Q: The target is the UPF0237 protein HMPREF1862_00231 from Varibaculum.

Target sequence: MKKPGSRNREIAGKERKLKHVKAIMTVTGIDHTGIIAAVSQALAQNQVNITNVSQTLMDEYFTMIMQLEFDENQIGLAQVQVAMAPVEEAERLVIKVQAEELFNAMHKL

Starting minibinder: SSELEIIREHFEGKSTSELRRKLRRYRAKLRRLRQEFEENKDDPEKVRILYFKIQFIENAIEILEEILRERAQ

Backbone model:
């Protein structure tokens, strides 16, 4: 005899998918070997998906903007920012993470 | 802020002539970025990226100008 619990799990699954956060992360610093690897590794270790990357070298400066996606049930936006702090120190970077909607509103995009 | 500190620390040890050369290059880069921004106004993702790059270059130019003014006193 099949249980009503199967239907409840399907509904709960849909609600969890609605808690994915889209964020913009900016990375700046003096360019050196291994920046992208260090940043990407820290994001992957925290189950943060990278959905878009644009980077450029402006003279000696590394600049990169990333679109991120993650499950708020797994990690919050503030915790993503905290997880980047060791990378900021080790690689001498400034890393800022904001919700995509907030980033766009603040920059009138 | 820490971004401005990174920029300033990087430049303070360089010669005045090197800073003047960088300033000229950065002013040229800024003009090109602003032109690209105007050309891509209809693409929200490109505008976001270009706005970030323009802001960074403007900060670098400001710091360069400040250092050069200080050295001229």
């Amino acid at each position: 005899m099949k249980k009503p619990g199967s239907r409840n799990r399907e509904i709960a699954g849909k609600e969890r998918k609605l808690k994915h956060v889209k964020a913009i992360m900016t990375v700046t610093g003096i360019d050196h070997t291994g920046i992208i690897a260090a940043v990407s590794q820290a994001l992957a270790q925290n189950q943060v998906n990278i959905t878009n990357v644009s980077q450029t070298l402006m003279d000696e400066y590394f600049t990169m903007i990333m679109q991120l996606e993650f499950d708020e049930n797994q990690i919050g936006l503030a915790q993503v920012q905290v997880a980047m702090a060791p990378v900021e120190e080790a690689e001498r970077l400034v890393i800022k993470v904001q919700a995509e909607e907030l980033f766009n509103a603040m920059h009138k995009l | 802020s820490s971004e401005l500190e990174i920029i300033r620390e990087h430049f303070e040890g360089k010669s005045t002539s090197e800073l003047r050369r960088k300033l000229r290059r950065y002013r040229a880069k800024l003009r090109r970025l602003r032109q690209e921004f105007e050309e891509n106004k209809d693409d929200p993702e490109k505008v976001r990226i270009l706005y970030f790059k323009i802001q960074f270059i403007e900060n670098a130019i400001e710091i360069l100008e400040e250092i050069l003014r200080e050295r001229a006193q």

A: All the complexes here are computer models, so both structures and binding outcomes are predictions rather than measurements.

Q: What does S2R+E3Y+E45L do to the starting binder?

A: It is predicted to be harmful. The binder's Ser2 and Glu3, in helix 1, only graze target Val94, while Glu45, in helix 3, grazes target Asn52. The variant cannot be placed reliably on the target, and those faint original contacts do not explain why. The starting design remains the template, the best so far, on which each step is made.

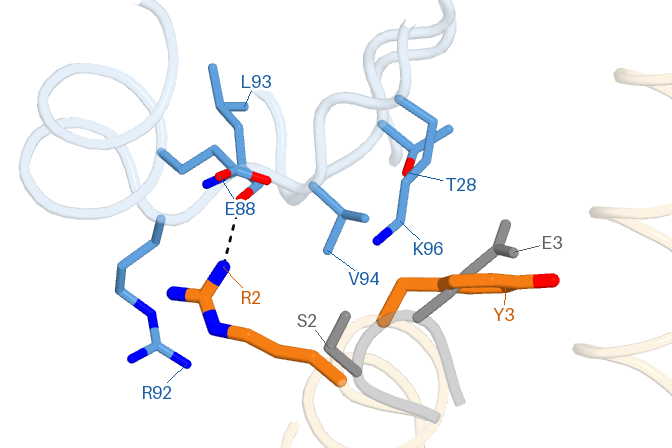
E3Y and S2R near target Thr28, Val94 and Lys96, with old side chains gray, new ones orange and target residues blue. Only one of the repeated predictions is pictured each time, with dashes for its possible hydrogen bonds; a bond that most other predictions lack is treated as absent in the text.

Q: What about S2T+E3V+R48E?

A: Predicted affinity decreases, and the binding position is again uncertain. The binder's Arg48, in helix 3, lies against target Ile24, Ile65 and Phe103, forms a salt bridge with target Glu100 and hydrogen-bonds to target Asn104. Glutamate could turn that charge attraction into repulsion, although the other substitutions may contribute.

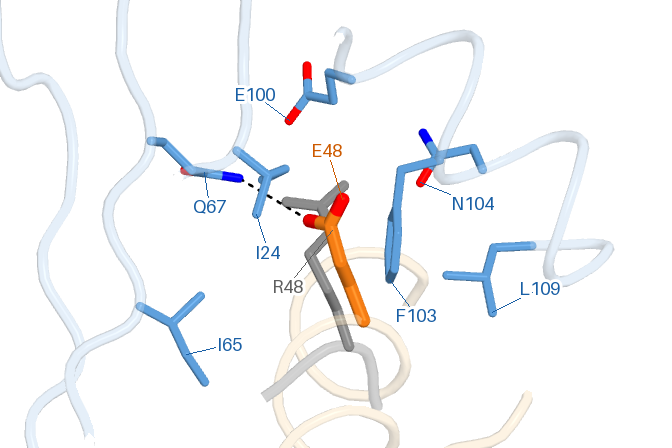
R48E with target Ile24, Glu100, Phe103 and Asn104.

Q: How does I7V+R48H+Y51L fare?

A: It ranks far lower, with no dependable model of the complex. In the template, binder Ile7 touches target Tyr61, and binder Tyr51 touches target His107. All three replacements are shorter, so they may leave gaps at both ends of the interface.

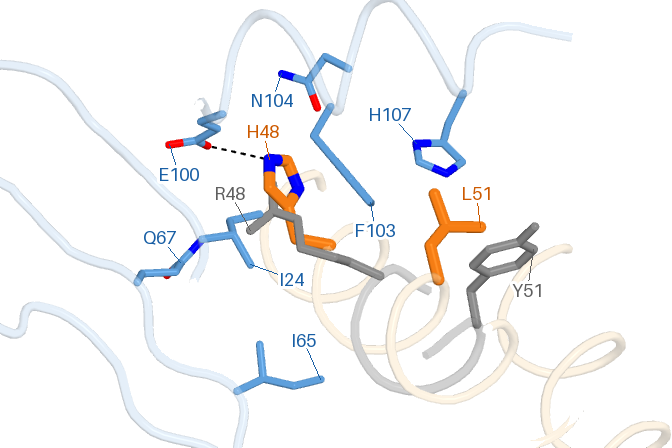
R48H and Y51L with target Ile24, Glu100, Phe103 and His107.

Q: And E9R+K29Y+R48I?

A: The modelled interaction gets much stronger, and this becomes the template. Binder Ile48 gives up arginine's salt bridge and hydrogen bond but rests against target Ile24, Glu100 and Phe103, a largely nonpolar patch that plausibly suits a compact hydrophobic residue. In helix 2, Tyr29 reaches target Met58, where lysine had no lasting contact. Position 9 stays off the interface. Elsewhere, binder Lys14 gains a salt bridge to target Glu60. Positions 29 and 48 look the likeliest contributors, but neither is tested alone.

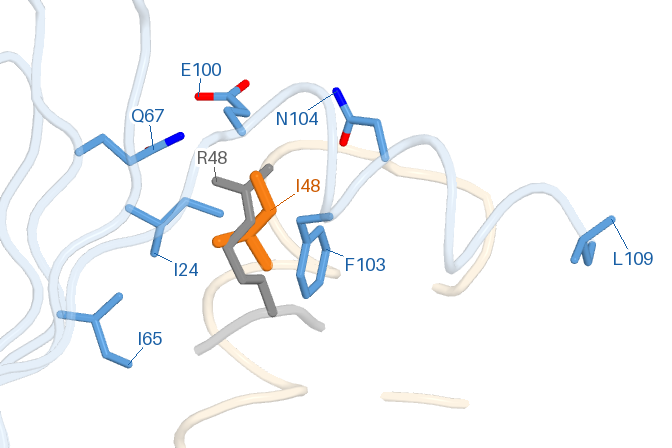
R48I with target Ile24, Ile65, Glu100 and Phe103.

Q: With those carried forward, what follows from S1I+I6A+F56Y?

A: This is predicted to be very damaging. In helix 1, Ile6 covers target Gly29 and Ile30, whereas alanine merely brushes target Tyr61. In helix 3, Phe56 spans target Thr26, Thr28, Thr63 and Ile65; tyrosine keeps only Thr63 of these and adds target Tyr61. Binder Ile1 hardly reaches the target. Reduced packing on the target's strands is a likely cause.

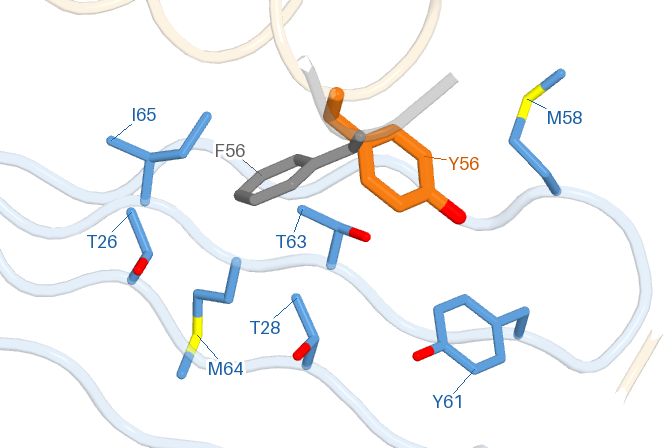
F56Y with target Thr26, Thr28, Tyr61, Thr63 and Ile65.

Q: What is the result of S1E+K14R+A60K?

A: It ranks lower. Binder Arg14, in a loop, preserves the salt bridge to target Glu60, binder Lys60 touches target Tyr61 as alanine does, and Glu1 makes only a glancing contact. Binder Tyr26 and Ile57 each lose an interaction with target Met58, but the contacts offer no clear explanation.

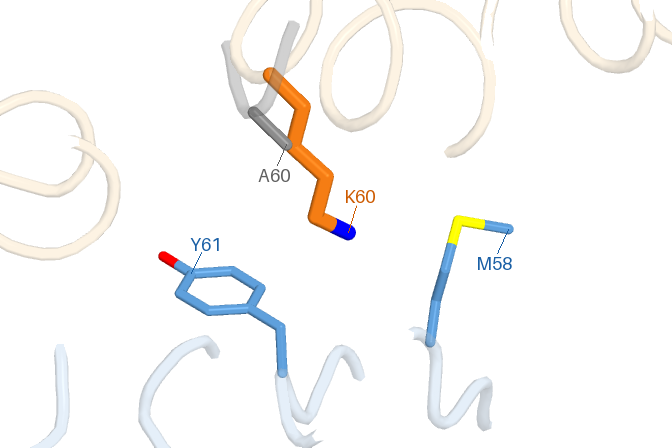
A60K with target Met58 and Tyr61.

Q: How about I6L+L33Y+K53L?

A: Predicted affinity decreases sharply. Binder Leu6 keeps target Gly29 but trades target Ile30 for Tyr61. Tyr33, in helix 2, just reaches target Thr56. In helix 3, Leu53 settles against target Thr56 and Thr63, where lysine makes only light contacts. A nonpolar side chain may fit poorly among these hydroxyl groups, or the lost Ile30 contact may matter more.

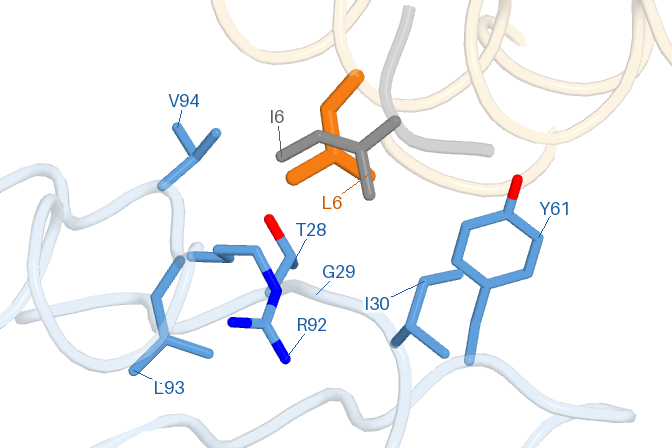
I6L with target Gly29, Ile30 and Tyr61.

Q: What happens with I6L+Y29R+I49T?

A: The modelled interaction gets much weaker. Binder Leu6 again misses target Ile30, this time lying against target Thr28 and Gly29. Arg29 still touches target Met58, but without an aromatic face. In helix 3, Thr49 retains target Ser54 while losing target Ile65. Each change plausibly removes some hydrophobic contact.

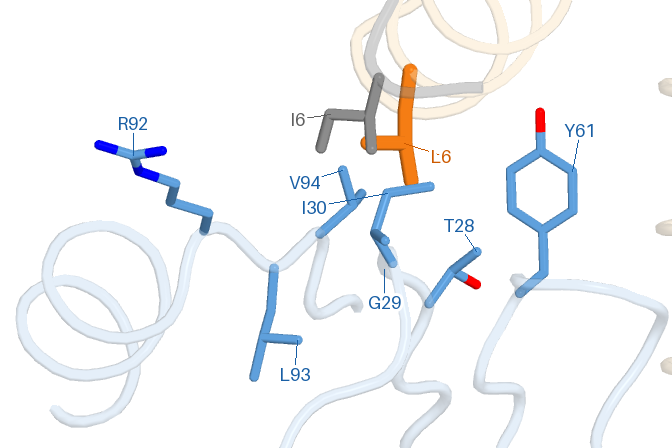
I6L with target Thr28, Gly29 and Ile30.

Q: What does F52L+K53E give?

A: A large decrease in predicted affinity. The binder's Phe52, in helix 3, sits among target Ile24, Thr26, Ile65 and Phe103, and the smaller leucine no longer reaches Ile24. Binder Glu53 gains a hydrogen bond to target Ser54, yet the pair still loses, perhaps because the hydrophobic patch is less well filled.

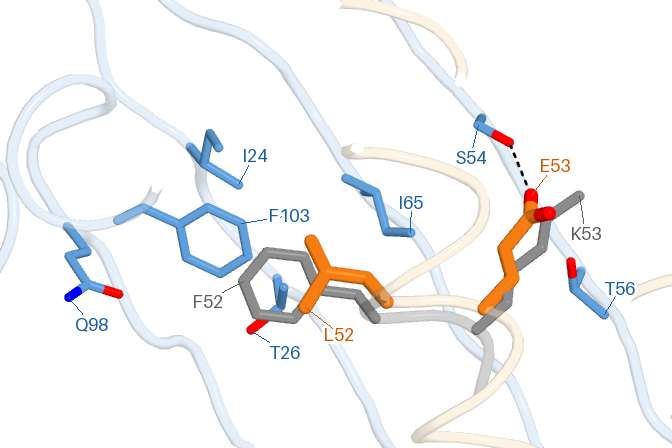
F52L and K53E with target Ile24, Ser54, Ile65 and Phe103.

Q: And I7K+Y51F+F56N?

A: The combination is predicted to be very harmful, and its placement is unreliable. It puts a charge where binder Ile7 meets target Tyr61, removes the hydroxyl from the ring beside target Phe103 and His107, and replaces binder Phe56 with a small polar residue. Losing two hydrophobic side chains is a reasonable suspect; Y51F cannot be judged separately.

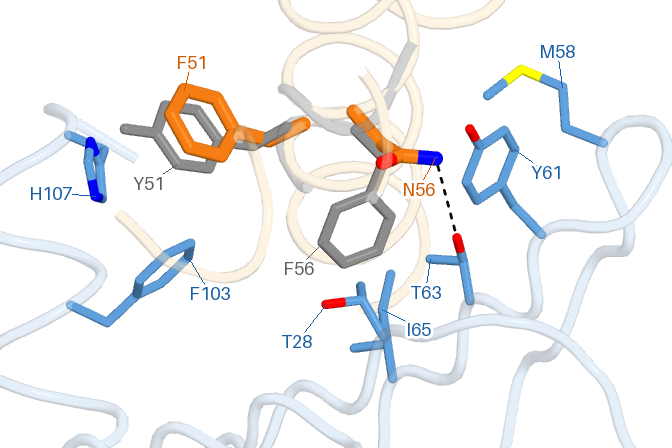
F56N and Y51F with target Thr28, Thr63, Phe103 and His107.

Q: Where does Y29W+I49L+K53F rank?

A: Far lower. Binder Trp29 and Leu49 keep their predecessors' partners, while Phe53 spreads across target Ser54, Thr56, Met58, Thr63 and Ile65. Meanwhile, binder Val47 loses target Phe103 and binder Ala60 loses target Tyr61. The added bulk may nudge helix 3 out of position, so touching more residues need not mean a better fit.

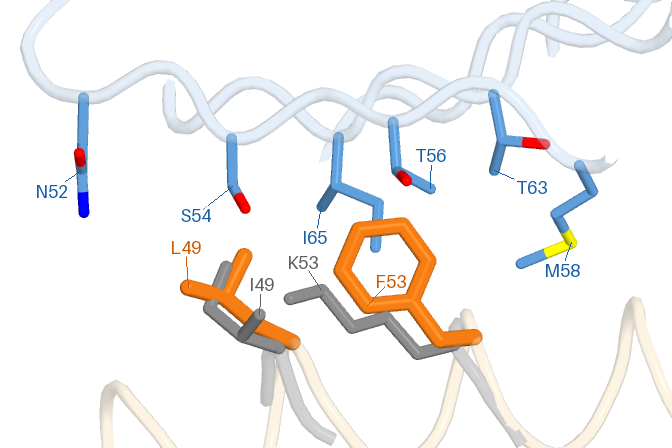
K53F and I49L with target Ser54, Thr56, Met58 and Ile65.

Q: What about Y29K+I48T+K53F?

A: The modelled interaction gets far weaker despite new hydrogen bonds, from binder Lys29 to target Thr56 and from binder Thr48 to target Asn104. The step removes the ring at 29 and makes 48 more polar, which may undo the earlier gain. Phe53 again lies broadly across the target's strands, and the same Val47 and Ala60 contacts disappear from the binder.

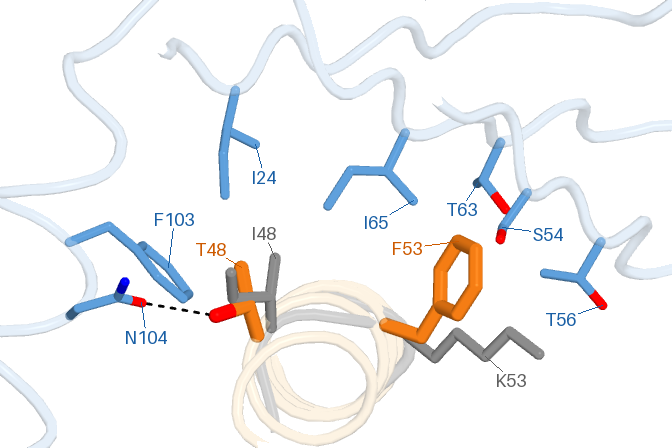
I48T and K53F with target Ile24, Thr56, Phe103 and Asn104.

Q: How does I6F+H10N+I49V turn out?

A: It is predicted to be highly damaging. Binder Phe6 extends its reach to target Thr28, Tyr61 and Val94, but neighbouring Glu3 loses its packing against Thr28 and Val94, suggesting crowding. In the same helix, Asn10 hydrogen-bonds to target Glu60 and Tyr61 but lacks histidine's contact with target Ile30. Binder Val49 keeps the same partners as isoleucine.

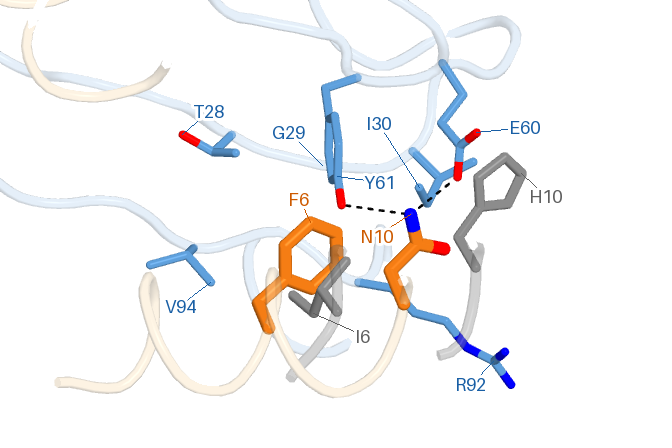
I6F and H10N with target Thr28, Ile30, Glu60 and Tyr61.

Q: What is predicted for E3M+F52Y?

A: Affinity is expected to decrease steeply. The binder's Glu3 hydrogen-bonds to target Tyr61 in this template; methionine cannot make that bond, and it also loses target Val94. Binder Tyr52 retains phenylalanine's partners and adds a hydrogen bond to target Gln98, which does not rescue the pair.

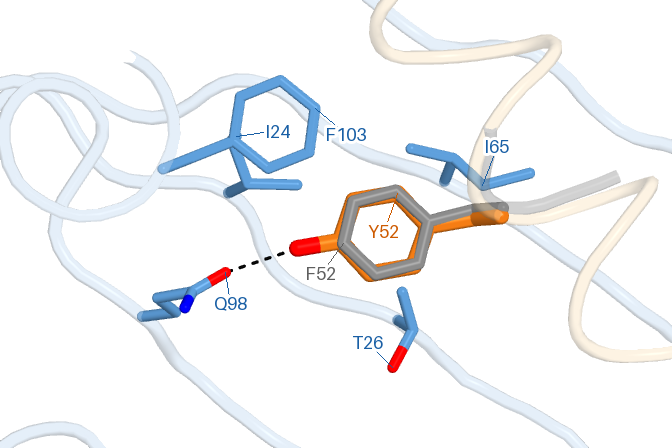
F52Y with target Ile24, Thr26, Gln98 and Phe103.

Q: And for I6F+I49T?

A: The design ranks much lower. Here binder Phe6 touches only target Tyr61, leaving target Gly29 and Ile30, and binder Thr49 again loses target Ile65. A rigid ring may be awkward at position 6, and threonine may be too small or polar at 49.

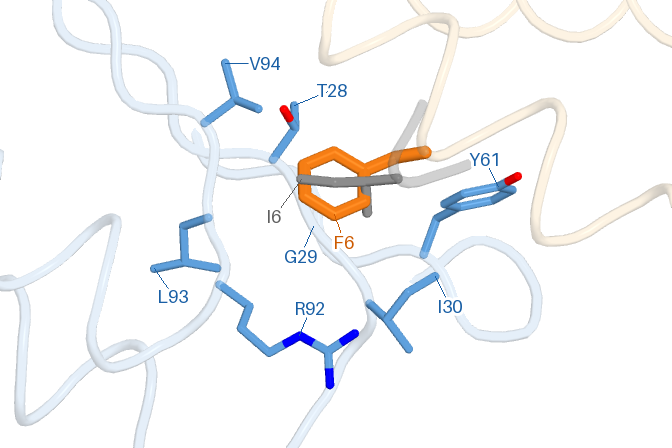
I6F with target Gly29, Ile30 and Tyr61.

Q: What does E3Q+F52Y do?

A: It is predicted to be harmful, though less so than E3M+F52Y. Binder Gln3 keeps glutamate's contacts and hydrogen-bonds to target Thr28 as well as Tyr61, while Tyr52 again bonds to target Gln98. Since the two variants differ only at position 3, glutamine is favored over methionine there, probably for its hydrogen bonding. The remaining deficit could come from the lost charge or the partly buried hydroxyl.

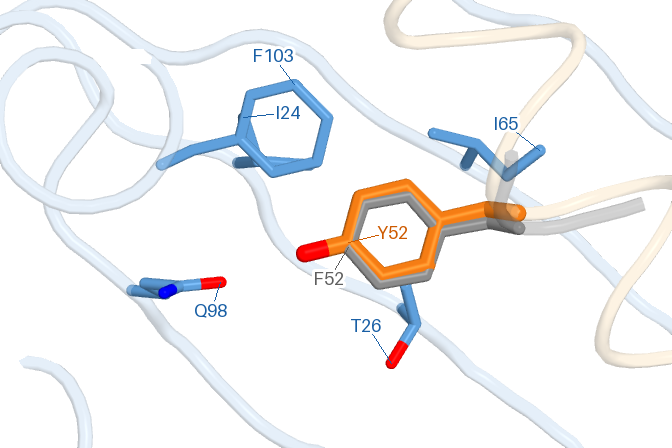
F52Y with target Ile24, Ile65, Gln98 and Phe103.

Q: How does F11E+L33Y compare with the template?

A: It is predicted to be advantageous and becomes the new template. In helix 1, Phe11 has no persistent target contact, whereas Glu11 lies against target Tyr61 and hydrogen-bonds to it. Binder Tyr33 only skims target Thr56. Binder Ser2 and Ile6 also pick up target Val94. The new bond may help seat helix 1, although Tyr33 could share the credit; its earlier appearance in a losing step does not rule that out.

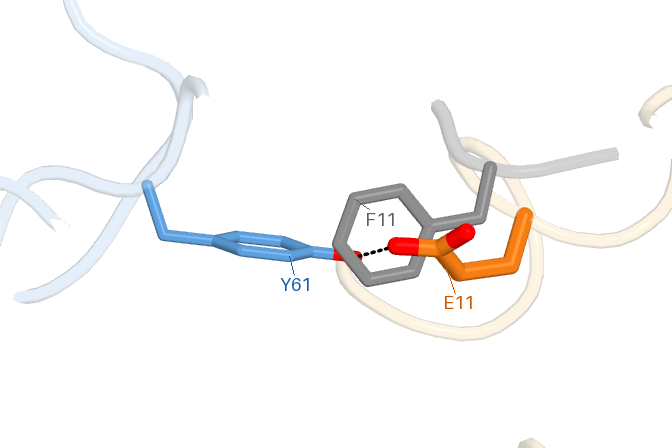
F11E with target Tyr61.

Q: From there, what comes of I6M+Y26F+P44R?

A: Predicted affinity increases, so all three are kept. Binder Met6 gives up target Ile30, keeps Gly29 and Val94, and adds Thr28 and Tyr61. Losing Ile30 is therefore compatible with a gain, and methionine's flexible chain may fit better than leucine or phenylalanine. In helix 2, Phe26 loses tyrosine's hydrogen bond to target Asp59 but adds contact with target Tyr61, while binder Tyr29 now bonds to Asp59. Arg44, in helix 3, hydrogen-bonds to target Asn104, where proline has no steady partner. Their separate contributions are unknown.

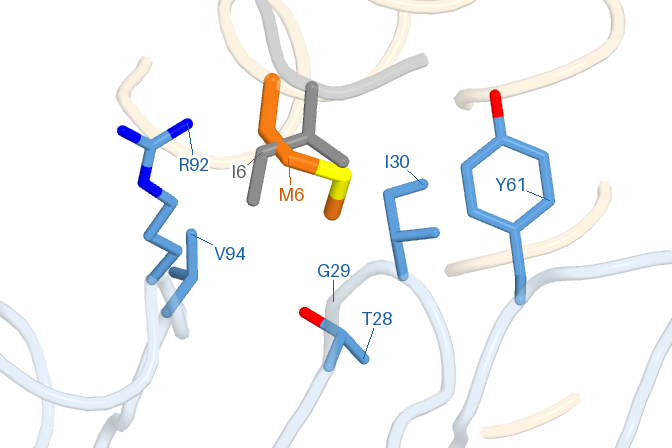
I6M with target Thr28, Gly29, Tyr61 and Val94.

Q: Which design is best overall?

A: This one, combining E9R+K29Y+R48I, F11E+L33Y and I6M+Y26F+P44R. It ranks far higher than the start, and its interface is predicted with confidence.

Final sequence: SSELEMIRRHEEGKSTSELRRKLRRFRAYLRRYRQEFEENKDDREKVIILYFKIQFIENAIEILEEILRERAQ

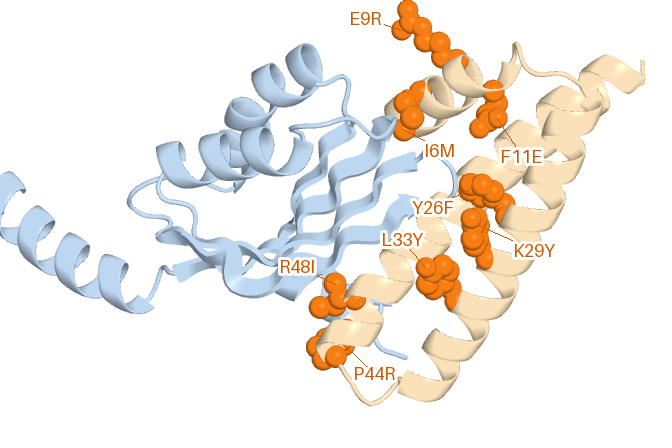
The whole final complex, with the target pale blue, the binder pale orange and side chains that differ from the start as orange spheres.

Q: What does this target want from a binder?

A: The predictions favor a hydrophobic face on binder helix 3. Ile48 and Phe52 cover target Ile24 and Phe103, Tyr51 meets target Phe103 and His107, and Phe56 lies against target Thr28, Tyr61 and Thr63. Ile49 rests by target Ser54. Polar groups suit the margins: binder Lys53 hydrogen-bonds to target Ser54 and Thr56, and Arg44 to target Asn104.

Around target Met58 to Tyr61, the models favor aromatic residues at binder positions 26 and 29, with binder Lys14, Lys22 and Arg25 pairing with the acidic target Asp59 and Glu60. Helix 1 supplies nonpolar Met6 and Ile7, His10 against target Ile30 and Glu60, and hydrogen-bonding Glu3 and Glu11 for target Thr28 and Tyr61, although Glu11 sits close to the like charge of target Glu60.

The predictions disfavor shrinking or adding polarity to binder positions 48, 49, 52 and 56, large hydrophobic residues at 53, and alanine, leucine or phenylalanine at 6. These are tendencies drawn from combined substitutions, and they suggest that an extra contact or hydrogen bond is a poor trade if it disturbs the existing fit.